# Mutating a minibinder against a Klebsiella pneumoniae glycosyltransferase

The target was this glycosyltransferase sequence from Klebsiella pneumoniae: LSTEPVIAFIDSDDLWNENKLLLQVEEIAKGEKFIITDYDYIEQSTQRTFSVSWGKKYLTEKDFLKKKFRVCFSSLLYIRCENQFKKIGHEDFVFLFELFKLYGDAKVINKNLVSYISVENSLSSNKKKAIIWLSL

The starting design was a 92-residue minibinder: MSPVERLAERLGRIAGRMPAGARARIVVVLGDDDVAEILLDPDGIRSPDVPALPADLDADPEEAERFVRSLVRVARQALRLAVRVAELRRRR

Folding the sequences together gives this model.
Amino acid sequence: LSTEPVIAFIDSDDLWNENKLLLQVEEIAKGEKFIITDYDYIEQSTQRTFSVSWGKKYLTEKDFLKKKFRVCFSSLLYIRCENQFKKIGHEDFVFLFELFKLYGDAKVINKNLVSYISVENSLSSNKKKAIIWLSL
Amino acid sequence: MSPVERLAERLGRIAGRMPAGARARIVVVLGDDDVAEILLDPDGIRSPDVPALPADLDADPEEAERFVRSLVRVARQALRLAVRVAELRRRR
């Protein structure tokens, strides 16, 4: 495996599948730099669930800008780059756009490795994020 | 025991099981320009910003407990990964 630090995120209400980090780091070992996964979208109030499945091995910047569904920040793992941690809180779109510019296409793991939970009647971002740096 | 104390205890046990040379850094985003860091390696946990973390976690006990569980779950995955990497390196 690479000695480069990898960065991953989790929002406070989201859940990672137990194998998410391992599967994503295996992609790093194959030479990928920027990995996302499919995820389940769960509406907390109704318990409605639907799958966000990208249906392709790579998501391009154009796909990112055109897609009806957002890339789930909790599904992201990437090789450390210029640090913008202090800006991550409410500008997730800008941060992801910068990763596309830096690394090109995102590798997609077509498994629902994240459960994203949407809280009804949230007018502002209330989720706390954790950023995980791994130096293995 | 407070949520912060539970977090520290759980993370400390995980850190102590990490192989030599492995480390994980958990960065908690508290606001637009404010973060807290928790470092884990075989020497234990270190957090220069821990004093700020207790105030935020105690504001909503249910949120704090969910967050503690989430961070511990992430740290366990990091430990499993670190062990796996160490195993693969020994086989070279």

All structures and binding effects described here were computed, and none was tested experimentally.

The binder began with two contact surfaces. Its first strand paired with target residues Lys129 to Ser135 through backbone hydrogen bonds. Its second helix covered hydrophobic target residues, including Ile10, Trp16, Leu21 and Leu22, and formed salt bridges with the target's Asp13 and Lys128. Each variant was built on, and compared with, the best design so far, called the baseline.

## Val29Tyr

Val29Tyr left predicted affinity about unchanged and was not kept. This first-strand position still hydrogen-bonded to the backbone of target Lys129 and packed against Ile131, but lost its packing against Lys129. The larger ring brought no evident benefit.

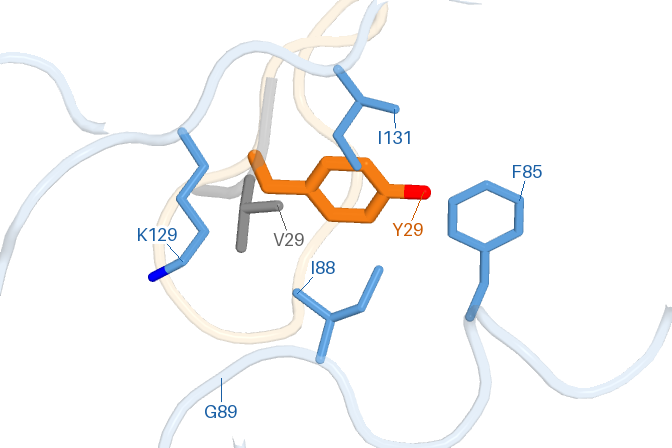
Val29Tyr is shown near target Lys129 and Ile131, with the old side chain gray, the new one orange and target residues blue. Here and below, any dashes link polar atoms that lie close in one sampled model; the text goes by what most predictions agree on, which may be fewer bonds.

## Ile26Trp

With Ile26Trp, the predicted interface was far worse, and the mutation was dropped. The first strand's isoleucine had only grazed target Ala130, Ile131 and Ile132, yet the variant could not be placed reliably. Tryptophan may have been too bulky to let the strands pair.

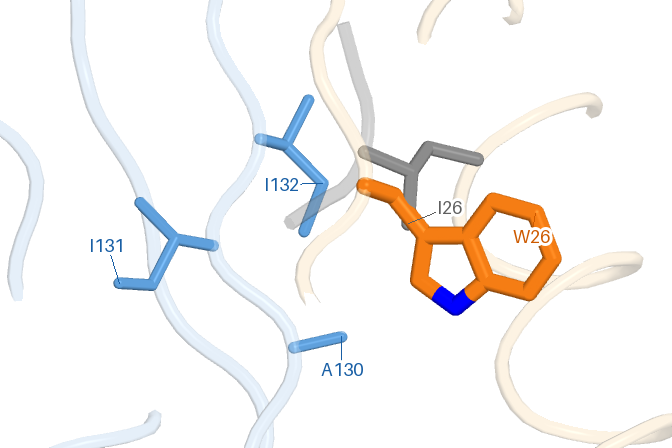
Ile26Trp is overlaid on the baseline near target Ala130, Ile131 and Ile132.

## Ala22Thr and Asp32Leu

Ala22Thr with Asp32Leu looked like a wash in the model, so the baseline stayed. Both sat in binder loops. Thr22 lost alanine's faint contact with target Ser135 and Leu136, while Leu32 settled against target His90, which aspartate had only brushed.

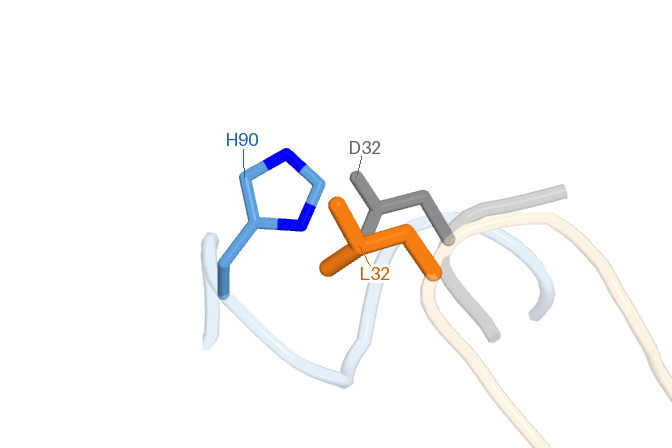
Asp32Leu is shown beside target His90.

## Arg23Lys and Val29Ala

Modeling Arg23Lys with Val29Ala suggested essentially unchanged binding, and neither was kept. These strand positions lost their packing against target Ser135, Lys129 and Ile131, but retained their backbone hydrogen bonds. Such bonds use main-chain atoms, which probably explains the tolerance.

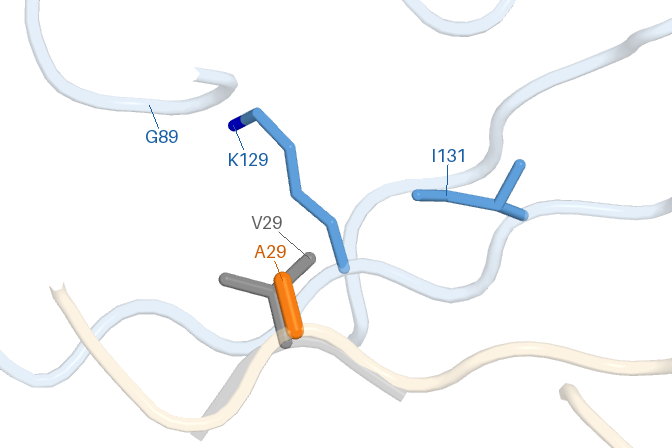
Val29Ala is shown near target Gly89, Lys129 and Ile131.

## Val27Glu

Val27Glu raised predicted affinity and entered the baseline. Valine had packed against target Ile131. Glutamate preserved the backbone bond to that residue, but packed against target Trp133 and hydrogen-bonded to it. A longer side chain with a polar tip plausibly suited tryptophan, which offers both a broad face and a hydrogen-bond donor.

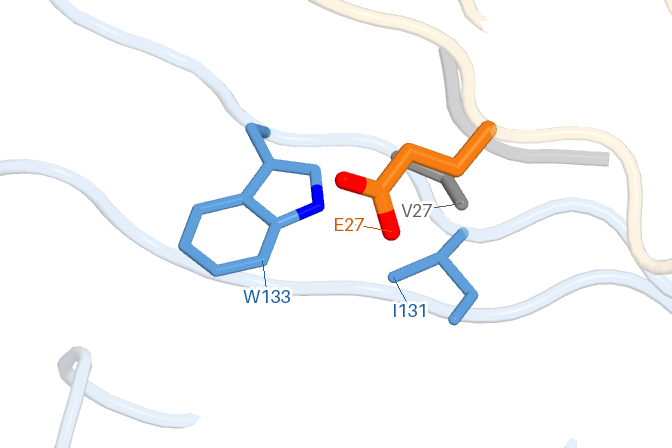
Val27Glu is shown with target Ile131 and Trp133.

## Arg25Leu

The interface computed for Arg25Leu was far worse, so arginine stayed. It had paired with the backbone of target Trp133 and packed against that residue, whereas the leucine variant found no dependable binding position. Arginine's long, charged side chain may have suited the aromatic ring in a way leucine could not.

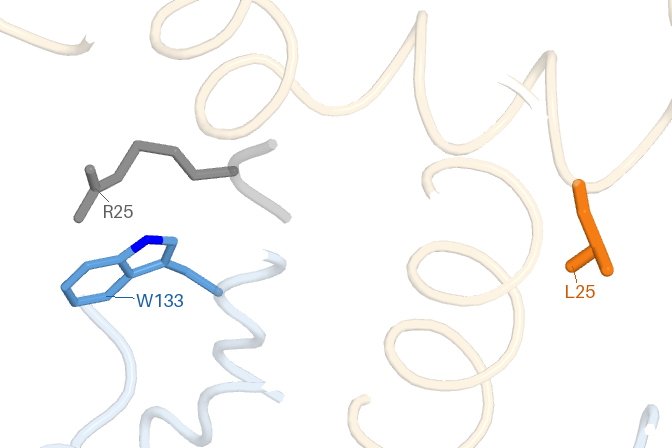
Arg25Leu is overlaid on the baseline beside target Trp133.

## Val35Arg

Val35Arg looked like a large step backward in the predictions and was discarded. Val35, on the binder's second strand, had no persistent target contact, so lost contacts could not explain why the modeled complex became uncertain. Arginine may have disturbed the binder's fold or been repelled by target Lys87.

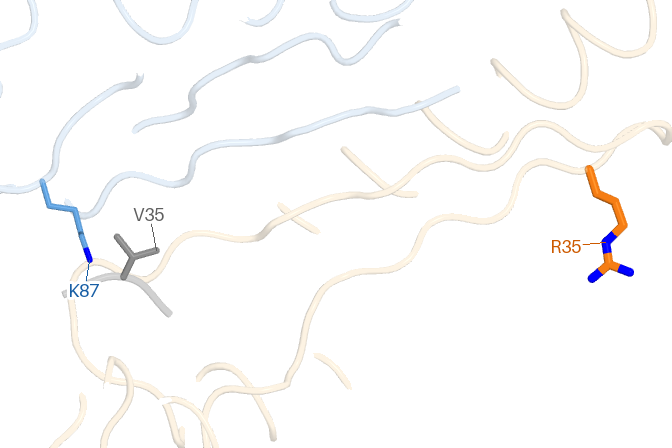
Val35Arg is overlaid on the baseline near target Lys87.

## Ile26Val and Val35Met

Modeling Ile26Val with Val35Met suggested poorer binding, and both were dropped. The binder adopted a different pose. Ile26 had packed against target Ile132, but Val26 bonded to the backbone of target Ala8 and packed against Ala8 and Trp16. Position 35 remained without a stable contact. Either mutation could have caused the shift.

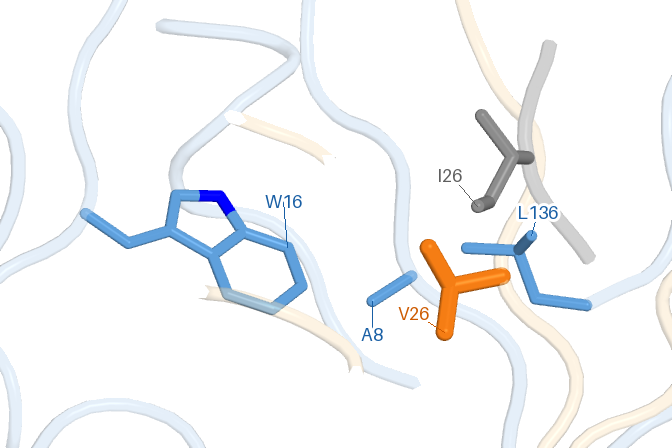
Ile26Val is shown with the binders superimposed, near target Ala8, Trp16 and Leu136.

## Ala22Glu and Asp34Ala

Ala22Glu with Asp34Ala lowered predicted affinity and was rejected. Loop position 22 stopped brushing target Ser135, and second-strand position 34 made no lasting contact before or after. The binder's Arg23 also lost its backbone bond to Ser135, suggesting that the end of the strand pairing had frayed.

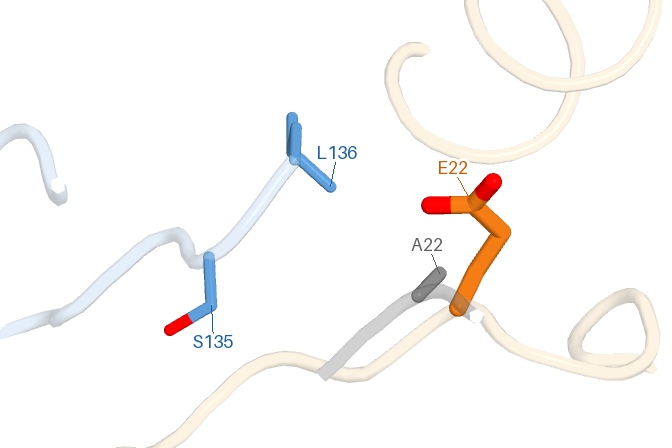
Ala22Glu is shown near target Ser135 and Leu136.

## Ile26Arg

The predicted interface for Ile26Arg was far worse, and isoleucine stayed. It had packed against target Ile132, while the arginine variant gave no trustworthy pose. Burying a charge there would be costly. Together with the tryptophan and valine variants, this suggested a need for a closely fitting hydrophobic residue.

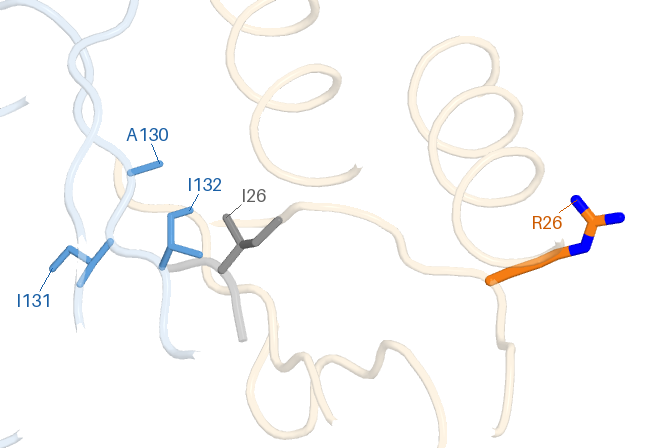
Ile26Arg is overlaid on the baseline near target Ala130, Ile131 and Ile132.

## Leu81Val

Leu81Val looked like an improvement in the model and joined the baseline. On the second helix, valine retained leucine's contacts with target Leu22, Val25 and Leu136 and added Leu21. The shorter side chain may have let the helix nestle into this hydrophobic patch.

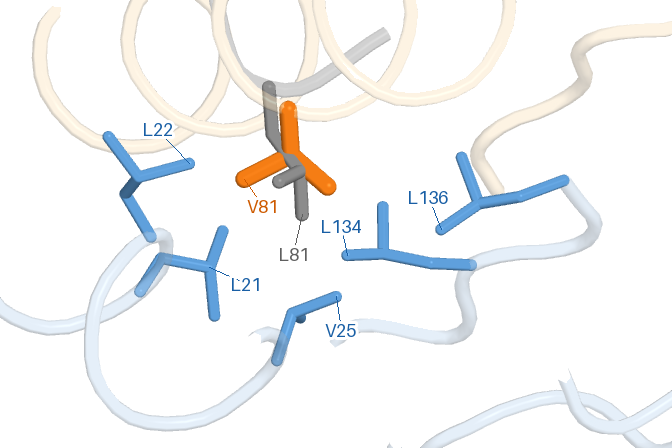
Leu81Val is shown among target Leu21, Leu22, Val25, Leu134 and Leu136.

## Glu27Val

Modeling the reversal Glu27Val suggested about the same binding, so glutamate remained. Valine gave up the hydrogen bond and packing with target Trp133 and returned to packing against Ile131. Glutamate's earlier advantage was therefore not evident with Val81 present, a reminder that a mutation's value can depend on its background.

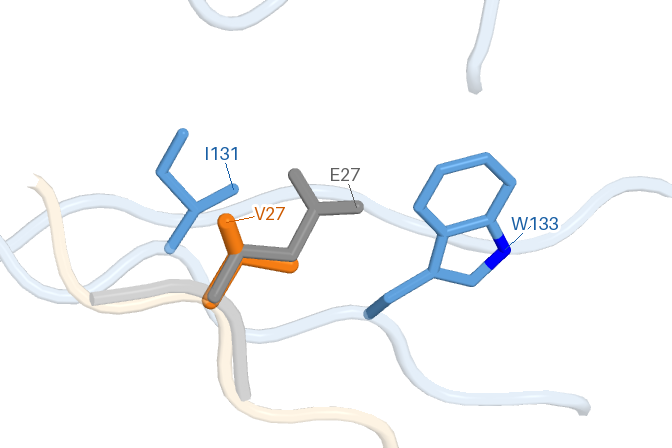
Glu27Val is shown with target Ile131 and Trp133.

## Val85Leu

Val85Leu barely moved predicted affinity and was not kept. Leucine, on the second helix, added target Val25 to the existing Leu136 contact. Meanwhile the binder's Val81 lost Leu22 and Leu136 and gained Leu134, so the extra bulk seemed mainly to redistribute packing.

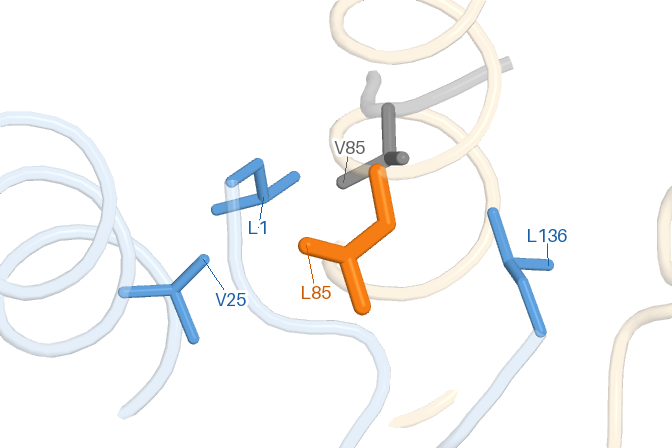
Val85Leu is shown near target Leu1, Val25 and Leu136.

## Ala24Leu and Val29Tyr

Ala24Leu with Val29Tyr gave a better predicted interface, and both were carried forward. In the first strand, Ala24 had scarcely reached target Trp133 and Leu134, whereas leucine packed against Leu134. Tyr29 preserved valine's contacts with target Lys129 and Ile131. Nearby, the binder's Ile26 packed against Ile132, Leu30 met Asn126, and Gly31 formed a backbone bond to Lys127.

Since Val29Tyr alone had been neutral, hydrophobic filling by Leu24 was a tempting explanation. However, that test used an earlier baseline, and Leu24 was never tried alone.

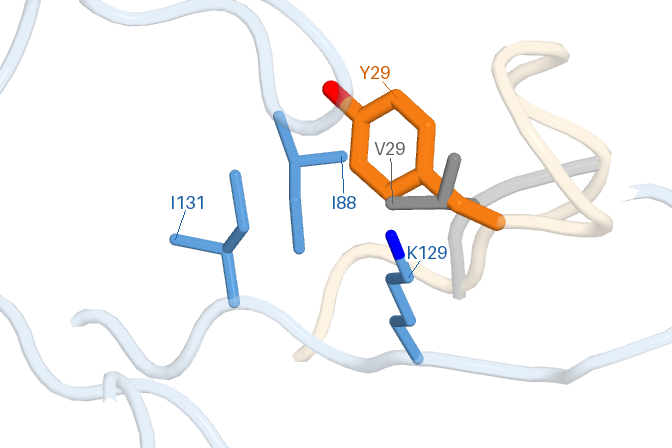
Val29Tyr is shown near target Ile88, Lys129 and Ile131.

## Arg89Lys

Arg89Lys looked computationally like a draw, so arginine stayed. Near the end of the second helix, both residues hydrogen-bonded to the backbone of target Leu136. Either long, positive donor apparently served.

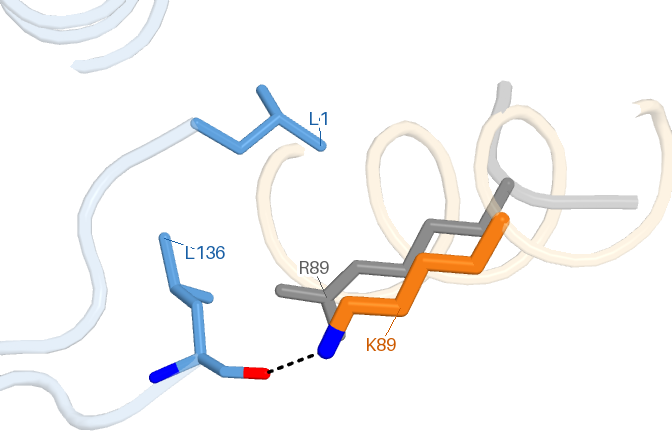
Arg89Lys is shown near target Leu1 and Leu136.

## Leu57Arg and Glu63Ala

Modeling Leu57Arg with Glu63Ala suggested little change in binding, and neither was retained. The binder's loop residue Leu57 had packed against target Lys128, and helix residue Glu63 had formed a salt bridge with it. Neither replacement held a target contact, so those interactions appeared dispensable.

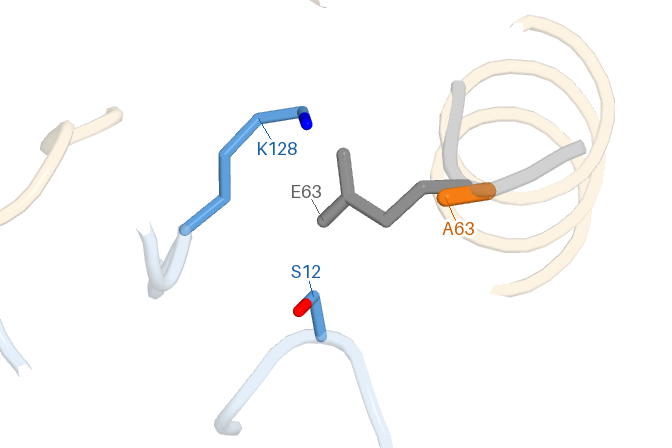
Glu63Ala is shown near target Ser12 and Lys128.

## Arg23Val and Gln77Ala

Arg23Val with Gln77Ala left predicted affinity roughly level, and the baseline stood. Val23 maintained the strand's backbone bond to target Ser135. On the helix, Gln77 had packed against target Trp16, Glu18 and Leu21 and hydrogen-bonded to the backbones of Asn17 and Leu21. Alanine retained only the Leu21 packing, suggesting that glutamine's many contacts brought little net benefit.

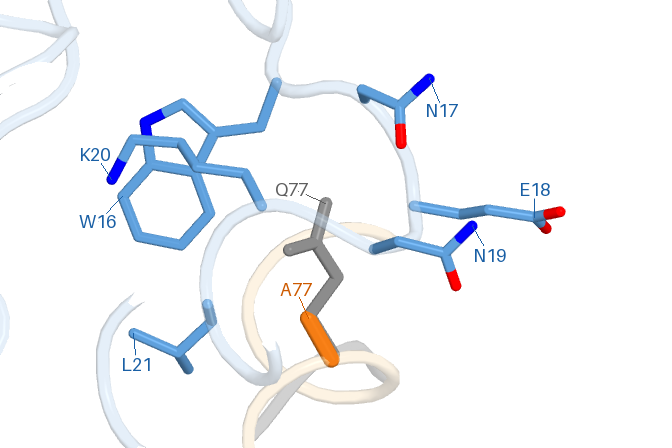
Gln77Ala is shown beside the target stretch from Trp16 to Leu21.

## Glu63Arg and Gln77Ser

Glu63Arg with Gln77Ser improved the predicted interface, and both were kept. Charge reversal moved position 63's salt bridge from target Lys128 to Asp13. Ser77 lost glutamine's hydrogen bonds and Glu18 contact but still packed against Trp16 and Leu21.

Along the same helix, Arg69 gained target Leu15, and Ser70 gained Ile10 and a hydrogen bond to the backbone of Asp14. The binder lost its contacts from Leu30 to Asn126, Gly31 to Lys127 and Arg84 to Leu22. The new charge pairing and smaller side chain may have reseated the helix, though their contributions could not be separated.

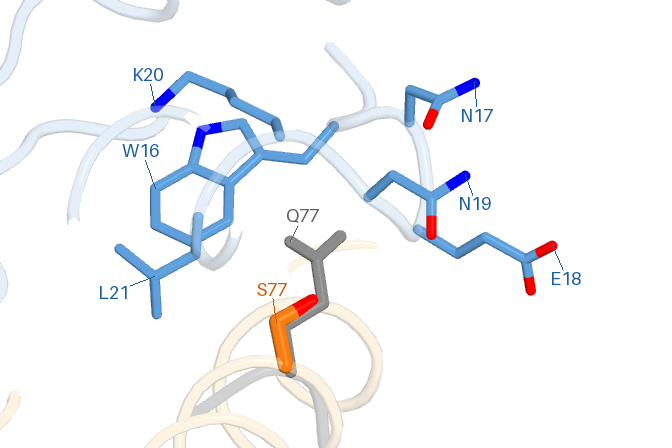
Gln77Ser is shown beside the target stretch from Trp16 to Leu21.

## The final design

The best design carried Ala24Leu, Val27Glu, Val29Tyr, Glu63Arg, Gln77Ser and Leu81Val. Its interface was modeled with confidence, and its predicted binding was far better than the starting design's.

Its sequence was: MSPVERLAERLGRIAGRMPAGARLRIEVYLGDDDVAEILLDPDGIRSPDVPALPADLDADPERAERFVRSLVRVARSALRVAVRVAELRRRR

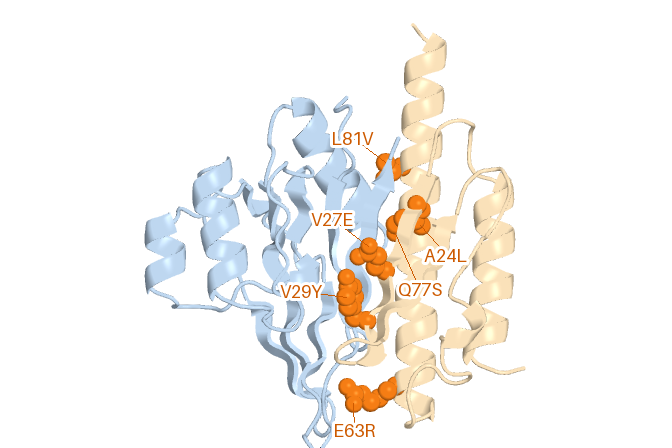
The final complex is shown with the target pale blue, the binder pale orange and the mutated side chains as orange spheres.

## What this target wants from a binder

The predictions favored a strand pairing binder positions 23, 25, 27 and 29 with target Ser135, Trp133, Ile131 and Lys129. Positions 23, 27 and 29 tolerated varied side chains, while the models preferred arginine at 25 against Trp133 and isoleucine at 26 against Ile132. Leucine at 24, covering Leu134, belonged to a favorable pair.

On the helix, the best model placed compact hydrophobic residues at 74 and 81, against the target's Ile10/Trp16 and Leu21/Leu22/Val25 patches. It combined a small serine at 77 with arginines at 63 and 66 facing Asp13, and a positive donor at 89 reached the backbone of Leu136.

The predictions argued against bulk or positive charge at binder position 26, leucine at 25, arginine at 35, and the pairs Ile26Val with Val35Met and Ala22Glu with Asp34Ala. Overall, they favored intact strand pairing and side chains that fit over simply adding contacts.